# Reworking an antibody against a DUF4911 protein

The starting design is an antibody Fv set against a DUF4911 domain-containing protein from a Deltaproteobacteria bacterium. Nothing here is measured in a lab: the structures and the effects are all computed predictions.

Target: MSAGRDEVVEIHLELPPGDIAYVKFIVESYEGIGVMRTIDRAAARVVLIVAADFERDARAILESLRHEVPWEEIPSSGGGG

Starting design: VH: QVQLQESGAEVMKPGASVKISCKATGYTFTKYIIEWVKQRPGHGLEWIGEIFPGDGETYYNEKFKGKATFTADTSSNTAYMQLSSLTSEDSAVYYCARTQLRESYWGQGTTLTVSS VL: DIELTQSPATLSVTPGDSVSLSCRASQSVNKFLHWYQQKSHESPRLLIKYAYKSLSGIPSRFSGSGSGTDFTLSINSVETEDFGMYFCQQGDDTELTFGGGTKLEIK

In silico complex, binder last:
């Protein structure tokens, strides 16, 4: 299956609300990887929207951040409903 | 060690107001949300709402709007919930909690008794 | 409002039995369903988030499953410290609701 540049992947995360701005700054400093949006700050949920070709790179950045910011990947809202 | 320490039990008359405190230690108070939960015998658990001490933003369960008010004092790392216009239905145990990520920290609970 | 219905209301079991507790939502909550334990005279303890993700330090005998409207908490080989109340909670948005609970008691 071709992962063209037009395809995106959503990585849904929970992280401390006080760390959202920092993580957003770090991820968006990598040109072309993606953007981070707050879905629900009351639930500490964010989404990292990345081009499919860069998913591996985005996940590597997230893992490198783990020693600075606790985060957990959480279910997306899903299409089932 | 993360701890949430609530204020002691209260006995109040109808129509009064009460302020319950939740002192947080062992973590950066302004980075995490504090939630408030009510428990009455026979009624289970009810989510009252939450506050983010980092900016003071609050969210309330619609059932508790006008009843509960949250504040946070970042100099003392203490969250507060004020309950106004007390009735016997406000008699309950009230918890503060921090449950984000894979952790679950709860205060010991504050018993409120509202009696005439 | 999303209502959560837990069944059964009471489970009486012998230590070593395996049990399943049910939680049904009145409308889909996807995987945003969480499980709590509360022992007598203690604060609630979160066991499982997002239907299946165990919290730190939770014994492996606890597991969760389900999506949408039907959810299950399973306890494989109940131990004496497991007796108490179990609540489900939905948390997809800014308003959270709890189920009425299932009491797990010794037979």
């Amino acid at each position: 299956m071709s992962a063209g540049r037009d395809e995106v992947v959503e990585i849904h995360l929970e992280l401390p609300p006080g760390d959202i701005a920092y993580v957003k700054f770090i991820v968006e400093s990598y040109e072309g990887i993606g953007v981070m949006r707050t879905i629900d700050r009351a639930a500490a949920r964010v989404v990292l929207i990345v081009a499919a070709d860069f998913e591996r790179d985005a996940r590597a950045i997230l893992e490198s951040l783990r020693h600075e910011v606790p985060w957990e990947e959480i279910p997306s809202s899903g299409g089932g409903g | 060690q993360v701890q949430l320490q609530e204020s002691g039990a209260e006995v109040m008359k109808p129509g009064a107001s009460v302020k319950i405190s939740c002192k947080a230690t062992g973590y950066t108070f302004t980075k995490y949300i504090i939630e408030w939960v009510k428990q009455r015998p026979g009624h289970g658990l009810e989510w009252i709402g939450e506050i983010f001490p980092g900016d003071g933003e609050t969210y309330y369960n619609e059932k508790f709007k006008g009843k509960a008010t949250f504040t946070a004092d970042t100099s003392s790392n203490t969250a507060y919930m004020q309950l106004s216009s007390l009735t016997s239905e406000d008699s309950a145990v009230y918890y503060c909690a921090r449950t984000q990520l894979r952790e679950s920290y709860w205060g010991q609970g504050t018993t409120l008794t509202v009696s005439s | 409002d999303i209502e959560l219905t837990q069944s059964p209301a009471t489970l009486s079991v012998t230590p070593g039995d395996s049990v399943s507790l049910s939680c049904r939502a009145s409308q889909s909550v996807n995987k945003f369903l969480h499980w709590y334990q509360q022992k007598s005279h203690e604060s609630p303890r979160l066991l499982i988030k997002y239907a299946y993700k165990s919290l730190s330090g939770i014994p492996s005998r606890f597991s969760g499953s389900g999506s949408g409207t039907d959810f299950t908490l399973s306890i494989n080989s109940v131990e004496t410290e497991d007796f108490g109340m179990y609540f489900c909670q939905q948390g997809d948005d800014t308003e959270l609701t709890f189920g009425g609970g299932t009491k797990l008691e010794i037979k």

Numbering runs sequentially along each chain. H: and L: mark the heavy and light chains, and residues without a prefix belong to the target.

In CDR-H3, H:Leu101 nestles against Glu14, Pro16, Pro70, Trp71 and Glu72, and its backbone hydrogen-bonds to Glu14. The other heavy-chain loops cover Pro16 to Asp19, Arg41 and Ala42. The light chain meets Arg45 and the tail from Glu72 to Ser77, while salt bridges ring the interface.

## H:D55S, H:L101R, H:R102P and L:K53N

Predicted affinity is much lower, and no reliable pose emerges. H:Asp55 in CDR-H2 pairs with Arg41, while H:Arg102 and CDR-L2's L:Lys53 pair with Glu72. All their replacements are neutral. Arginine also puts a charge into the largely nonpolar site of H:Leu101, so several causes are plausible.

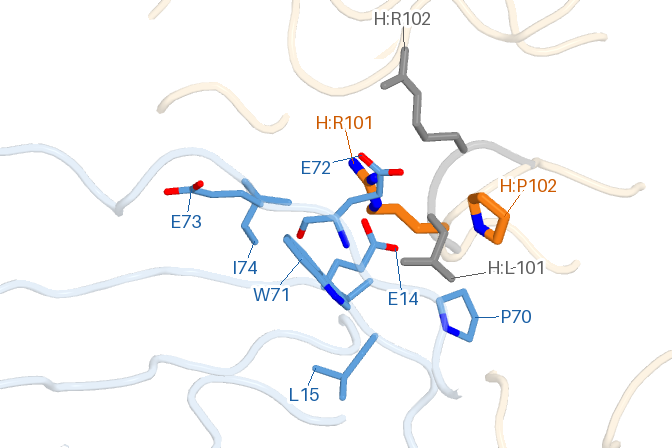
H:L101R and H:R102P overlaid on the earlier pose near Glu14, Trp71 and Glu72, with old side chains gray, new ones orange and target residues blue. Throughout, dashed lines are the polar contacts of just the one model drawn; the text goes by what most predictions agree on, which may be fewer bonds.

## H:E57Q, H:Y59F, H:R102T and L:F32Q

Computed binding goes down sharply, leaving the placement uncertain. Glutamine cannot keep H:Glu57's salt bridge to Arg41, nor threonine H:Arg102's to Glu72. CDR-L1 loses the ring that rests on Arg45 and Ser77, and H:Tyr59, on Ala42, loses its hydroxyl. The starting design remains the current lead.

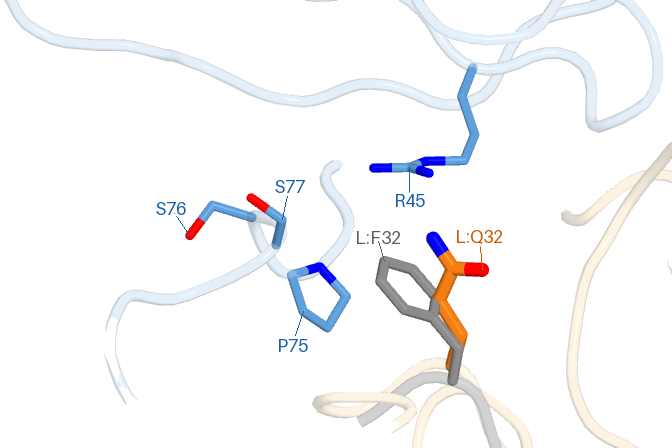
L:F32Q overlaid on the earlier pose beside Arg45, Pro75 and Ser77.

## H:K31V, H:E50L, L:K53E and L:D92E

The predicted effect is strongly negative, with no trustworthy complex. Valine in CDR-H1 cannot reproduce H:Lys31's salt bridge to Asp19, and L:Glu53 would face Glu72 with a like charge, probably repelling it. The other replacements put a nonpolar side chain by Ala42 and lengthen the acid paired with Arg45.

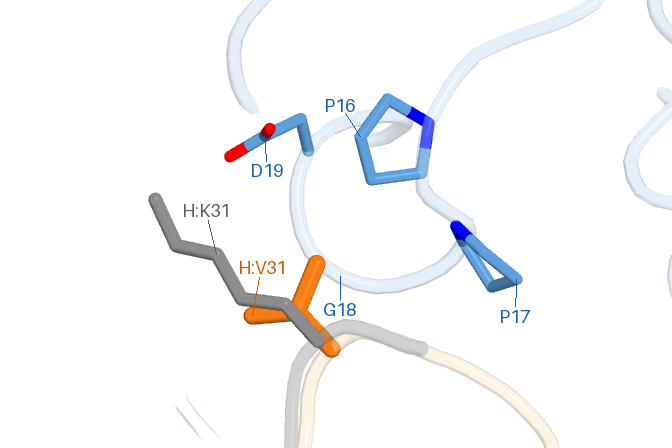
H:K31V overlaid on the earlier pose near Gly18 and Asp19.

## H:T30L and H:F52G

Predicted affinity decreases steeply, and the binder finds no convincing position. H:Thr30 only grazes Gly18, whereas H:Phe52 lies against Pro17 and Arg41. Glycine removes that aromatic surface and may loosen CDR-H2, making it the likelier cause, though it is not tested alone.

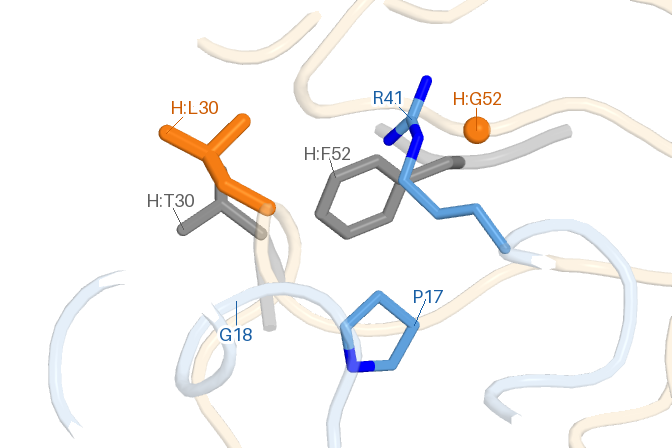
H:F52G and H:T30L overlaid on the earlier pose around Pro17, Gly18 and Arg41.

## L:K31E and L:L96S

This pair is expected to enhance affinity, and the design becomes the current lead. In CDR-L1, L:Glu31 rests on Pro75 just as the lysine does. Position L:96 in CDR-L3 has no lasting target contact as either leucine or serine. These contacts do not explain the gain.

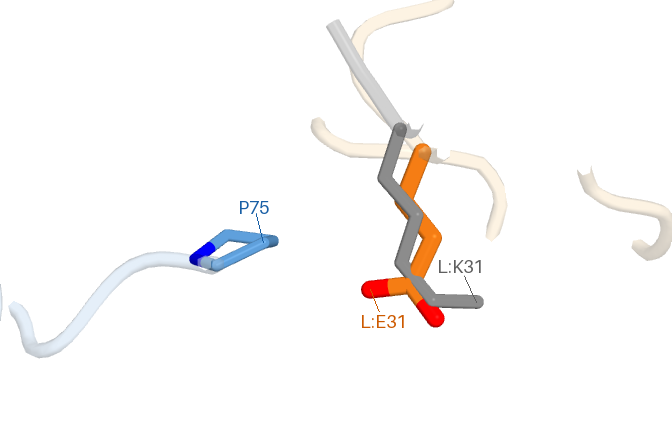
L:K31E next to Pro75.

## H:F52Y, L:G91S, L:D92K and L:T94E

Computed binding goes up, and all four replacements carry forward. H:Tyr52 keeps the ring on Pro17 and adds a hydrogen bond to the Gly18 backbone. In CDR-L3, where glycine has no steady contact, L:Ser91 hydrogen-bonds to Arg45 through both backbone and side chain.

L:Lys92 gives up the aspartate's salt bridge to Arg45 but also removes a like charge near Asp40. L:Glu94, replacing a threonine that brushes Ala42, brings another one close. The new hydrogen bonds may outweigh these mixed charge changes.

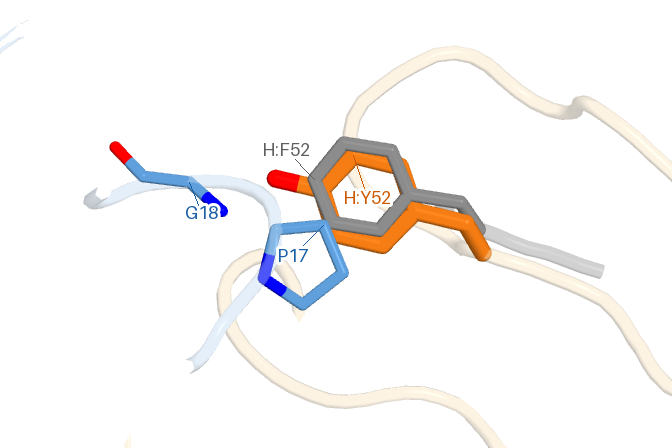
H:F52Y beside Pro17 and Gly18.

## H:Y52F, H:E57D, H:Y59N and L:F32Y

Predicted affinity is lower than the current lead's. H:Phe52 still covers Pro17 but cannot hydrogen-bond to Gly18. The shorter H:Asp57 loses the Arg41 salt bridge, and H:Asn59 scarcely reaches Ala42. L:Tyr32 keeps Arg45 but lets go of Pro75 to Ser77, and L:Ser91 loses its side-chain bond to Arg45. Added contacts from H:Lys31 and H:Ile33 apparently do not compensate.

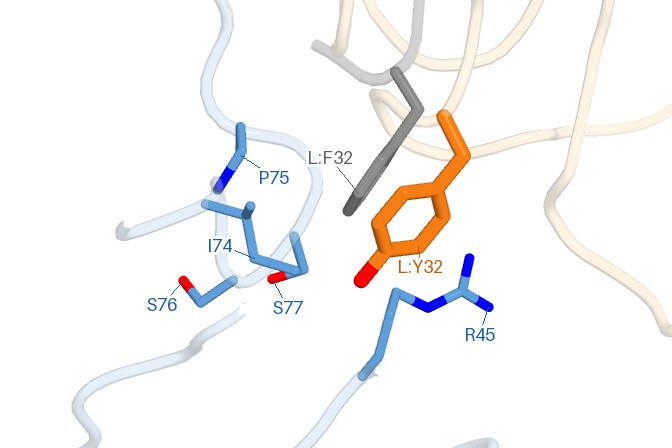
L:F32Y near Arg45 and the stretch from Ile74 to Ser77.

## H:I33Y, H:E57D, H:Q100N and L:F32Y

Here predicted affinity decreases greatly, and the pose is unresolved. Tyrosine adds bulk where CDR-H1's H:Ile33 meets Pro17, and aspartate again shortens the reach toward Arg41. H:Gln100 lightly touches Glu14 to Pro17, Ala43 and Ala44, so asparagine might leave a gap there. L:Tyr32 adds a hydroxyl to the ring by Arg45.

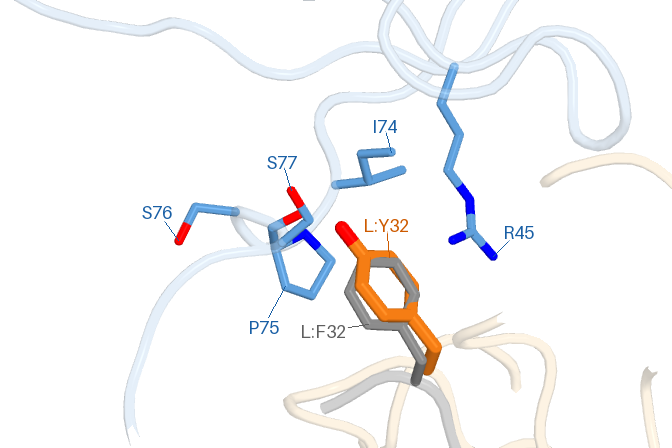
L:F32Y overlaid on the earlier pose near Arg45 and Pro75.

## H:I33V, H:Y59E, L:F32Y and L:Y50F

The predicted effect is negative. The smaller H:Val33 touches Ala42 instead of Pro17, H:Glu59 has little of the tyrosine's contact with Ala42, and H:Glu57 stops packing against Arg41. In CDR-L2, L:Phe50 stays on Ile74 and Pro75 but lacks the hydroxyl that bonds to Glu14. These losses seem to outweigh a new hydrogen bond from L:Tyr32 to the Pro75 backbone and added H:Lys31 contacts.

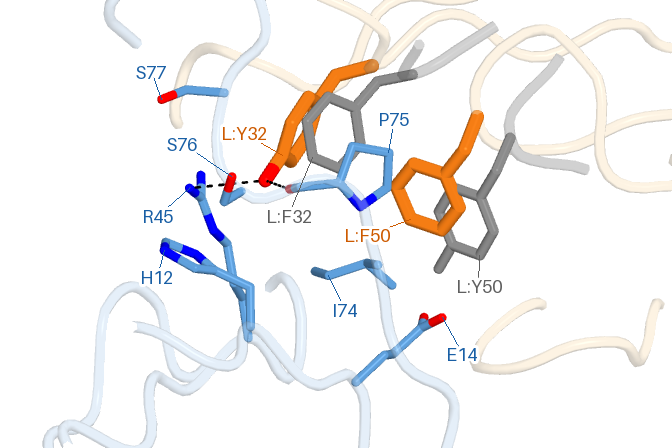
L:F32Y and L:Y50F among Glu14, Arg45, Ile74 and Pro75.

## H:I33Y and L:F32Y

Computed binding goes down. H:Tyr33 keeps Pro17, reaches Ala42 and hydrogen-bonds to the Arg41 backbone, while H:Glu50 loses Ala42. L:Tyr32 bonds to the Pro75 backbone but no longer packs along the tail. Extra hydrogen bonds evidently do not guarantee a predicted gain. Both replacements also appear alongside H:E57D and H:Q100N above, so that additional pair probably accounts for the steeper fall there.

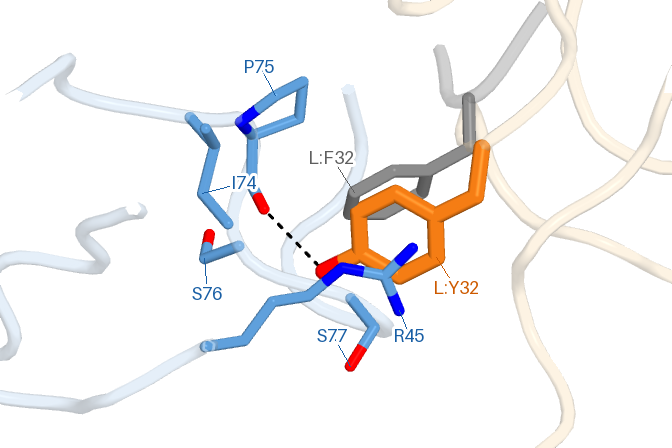
L:F32Y beside Arg45, Pro75 and Ser77.

## H:D55E, H:E103K, L:F32Y and L:K53L

Predicted affinity increases, making this design the current lead. L:Leu53 trades the lysine's hydrogen bond to the Glu73 backbone for packing on Pro75, a good match for a nonpolar side chain. L:Tyr52 joins it there, and L:Tyr50 gains contact with Arg45. L:Tyr32 packs on Arg45 alone.

H:Glu55 loses the aspartate's salt bridge to Arg41, and position H:103 makes no steady contact with either charge. Better coverage of Pro75 is a plausible explanation, but no replacement is isolated.

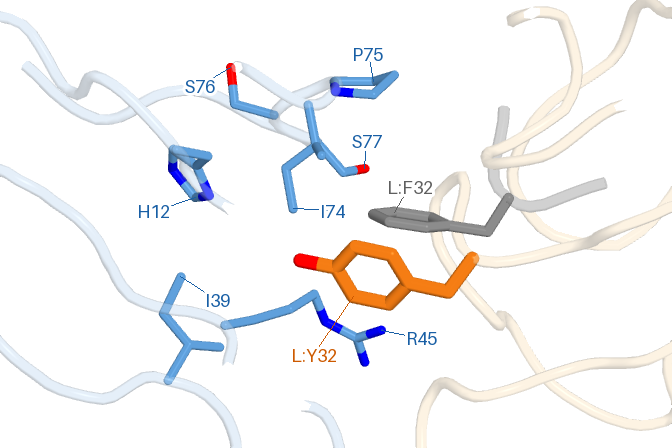
L:F32Y with His12, Ile39, Arg45 and Pro75.

## H:K31Y, H:I33W, H:Q100T and L:L53I

This set is expected to reduce affinity substantially, and it yields no dependable pose. In the current lead, H:Lys31 lies on Pro16 and Pro70 and pairs with Asp19, a charge interaction tyrosine cannot supply. Tryptophan may crowd Pro17. Threonine and isoleucine both branch close to the backbone, which could alter the fit near Pro16 and Pro75, respectively.

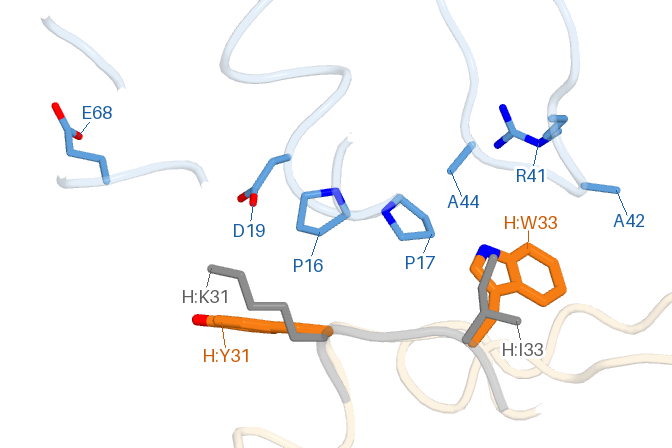
H:K31Y and H:I33W overlaid on the earlier pose near Pro16, Pro17, Asp19 and Ala42.

## H:K31N, H:E55P, H:L101I and L:K49Q

Predicted affinity is far lower, with the binder's position in doubt. Neutral amides replace H:Lys31 and the framework residue L:Lys49, removing the partners of Asp19 and Glu14. Isoleucine is as nonpolar as H:Leu101, but its shape may fit poorly between Pro16 and Trp71. Proline could constrain CDR-H2 where H:Glu55 just brushes Arg41.

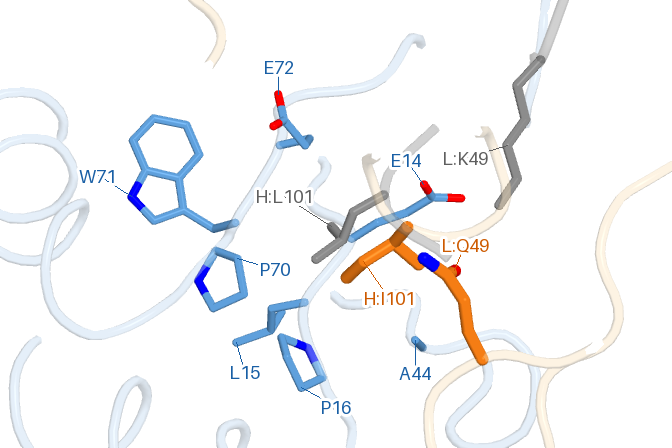
H:L101I and L:K49Q near Glu14, Pro16 and Trp71.

## H:K31D, H:E57S, L:K49N and L:K92R

Computed binding goes down heavily, and the binder adopts a different pose. The salt bridges to Asp19, Arg41 and Glu14 are gone. H:Asp31 now sits near the like-charged Glu63 and bonds through its backbone to Arg66, while H:Ser57 hydrogen-bonds to His67. Neither L:Asn49 nor L:Arg92 holds a steady contact. Those charge pairs may together help fix the original orientation.

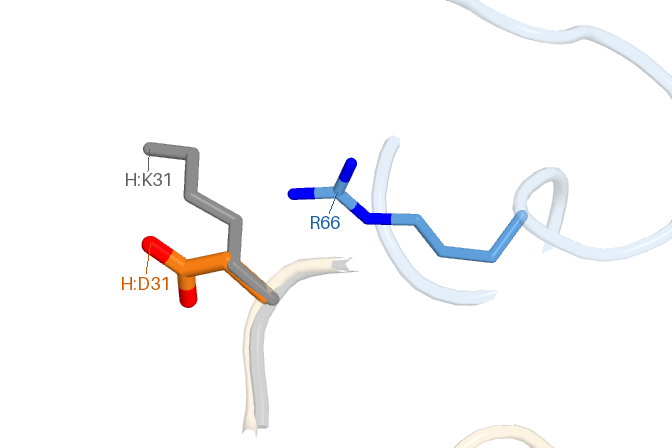
H:K31D near Arg66, with the old binder overlaid on the new pose.

## H:Y32I, H:L101N, L:Y50Q and L:K92R

The predicted effect is severely negative, and no credible pose remains. H:Tyr32 loses its ring over Pro16 and Pro70, and polar asparagine replaces the leucine packed beside it. Glutamine removes the L:Tyr50 ring from Glu14, Arg45, Ile74 and Pro75. Position L:92 only skims Asp40 and Arg45, so lost packing is the likelier cause.

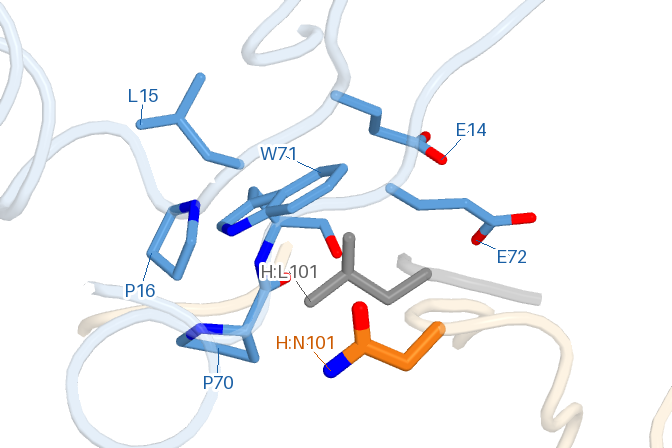
H:L101N amid Glu14, Pro16, Pro70 and Trp71.

## The final design

The best design overall is the one that adds H:D55E, H:E103K, L:F32Y and L:K53L. It also inherits L:K31E, L:L96S, H:F52Y, L:G91S, L:D92K and L:T94E. Its predicted affinity is much higher than the starting design's, and its interface is modelled with confidence.

Final design: VH: QVQLQESGAEVMKPGASVKISCKATGYTFTKYIIEWVKQRPGHGLEWIGEIYPGEGETYYNEKFKGKATFTADTSSNTAYMQLSSLTSEDSAVYYCARTQLRKSYWGQGTTLTVSS VL: DIELTQSPATLSVTPGDSVSLSCRASQSVNEYLHWYQQKSHESPRLLIKYAYLSLSGIPSRFSGSGSGTDFTLSINSVETEDFGMYFCQQSKDEESTFGGGTKLEIK

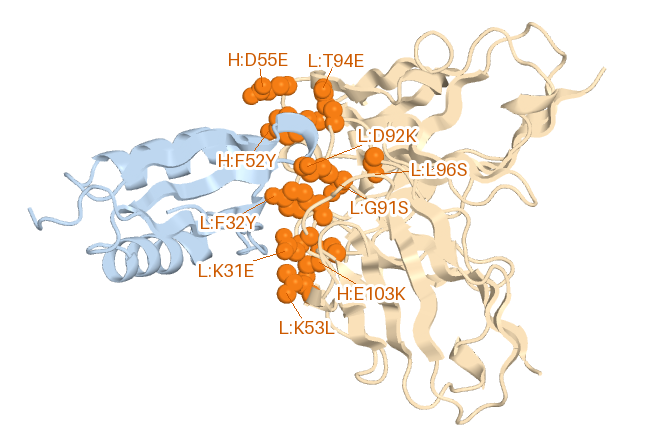
The whole final complex, with the target pale blue, the binder pale orange and side chains that differ from the start as orange spheres.

## What this target wants

Replacements always arrive in groups, so each preference is an inference. The predictions favor covering the target's prolines with nonpolar surface: leucine at H:101 and tyrosine at H:32 on Pro16 and Pro70, isoleucine at H:33 and tyrosine at H:52 on Pro17, and leucine at L:53 with tyrosine at L:50 on Pro75. Tyrosine at H:59 covers Ala42, and either phenylalanine or tyrosine at L:32 can rest on Arg45.

They also favor hydroxyls that reach a partner: H:Tyr52 to the Gly18 backbone, L:Tyr50 to Glu14 and L:Ser91 to Arg45. Long charged side chains complete the interface, with H:Lys31 facing Asp19, H:Glu57 facing Arg41, H:Arg102 facing Glu72 and L:Lys49 facing Glu14. The starting salt bridges from H:55, L:53 and L:92 appear dispensable.

The predictions argue against shortening or neutralizing the retained charged residues, replacing H:Leu101, resizing H:Ile33, or stripping the aromatic rings from the interface.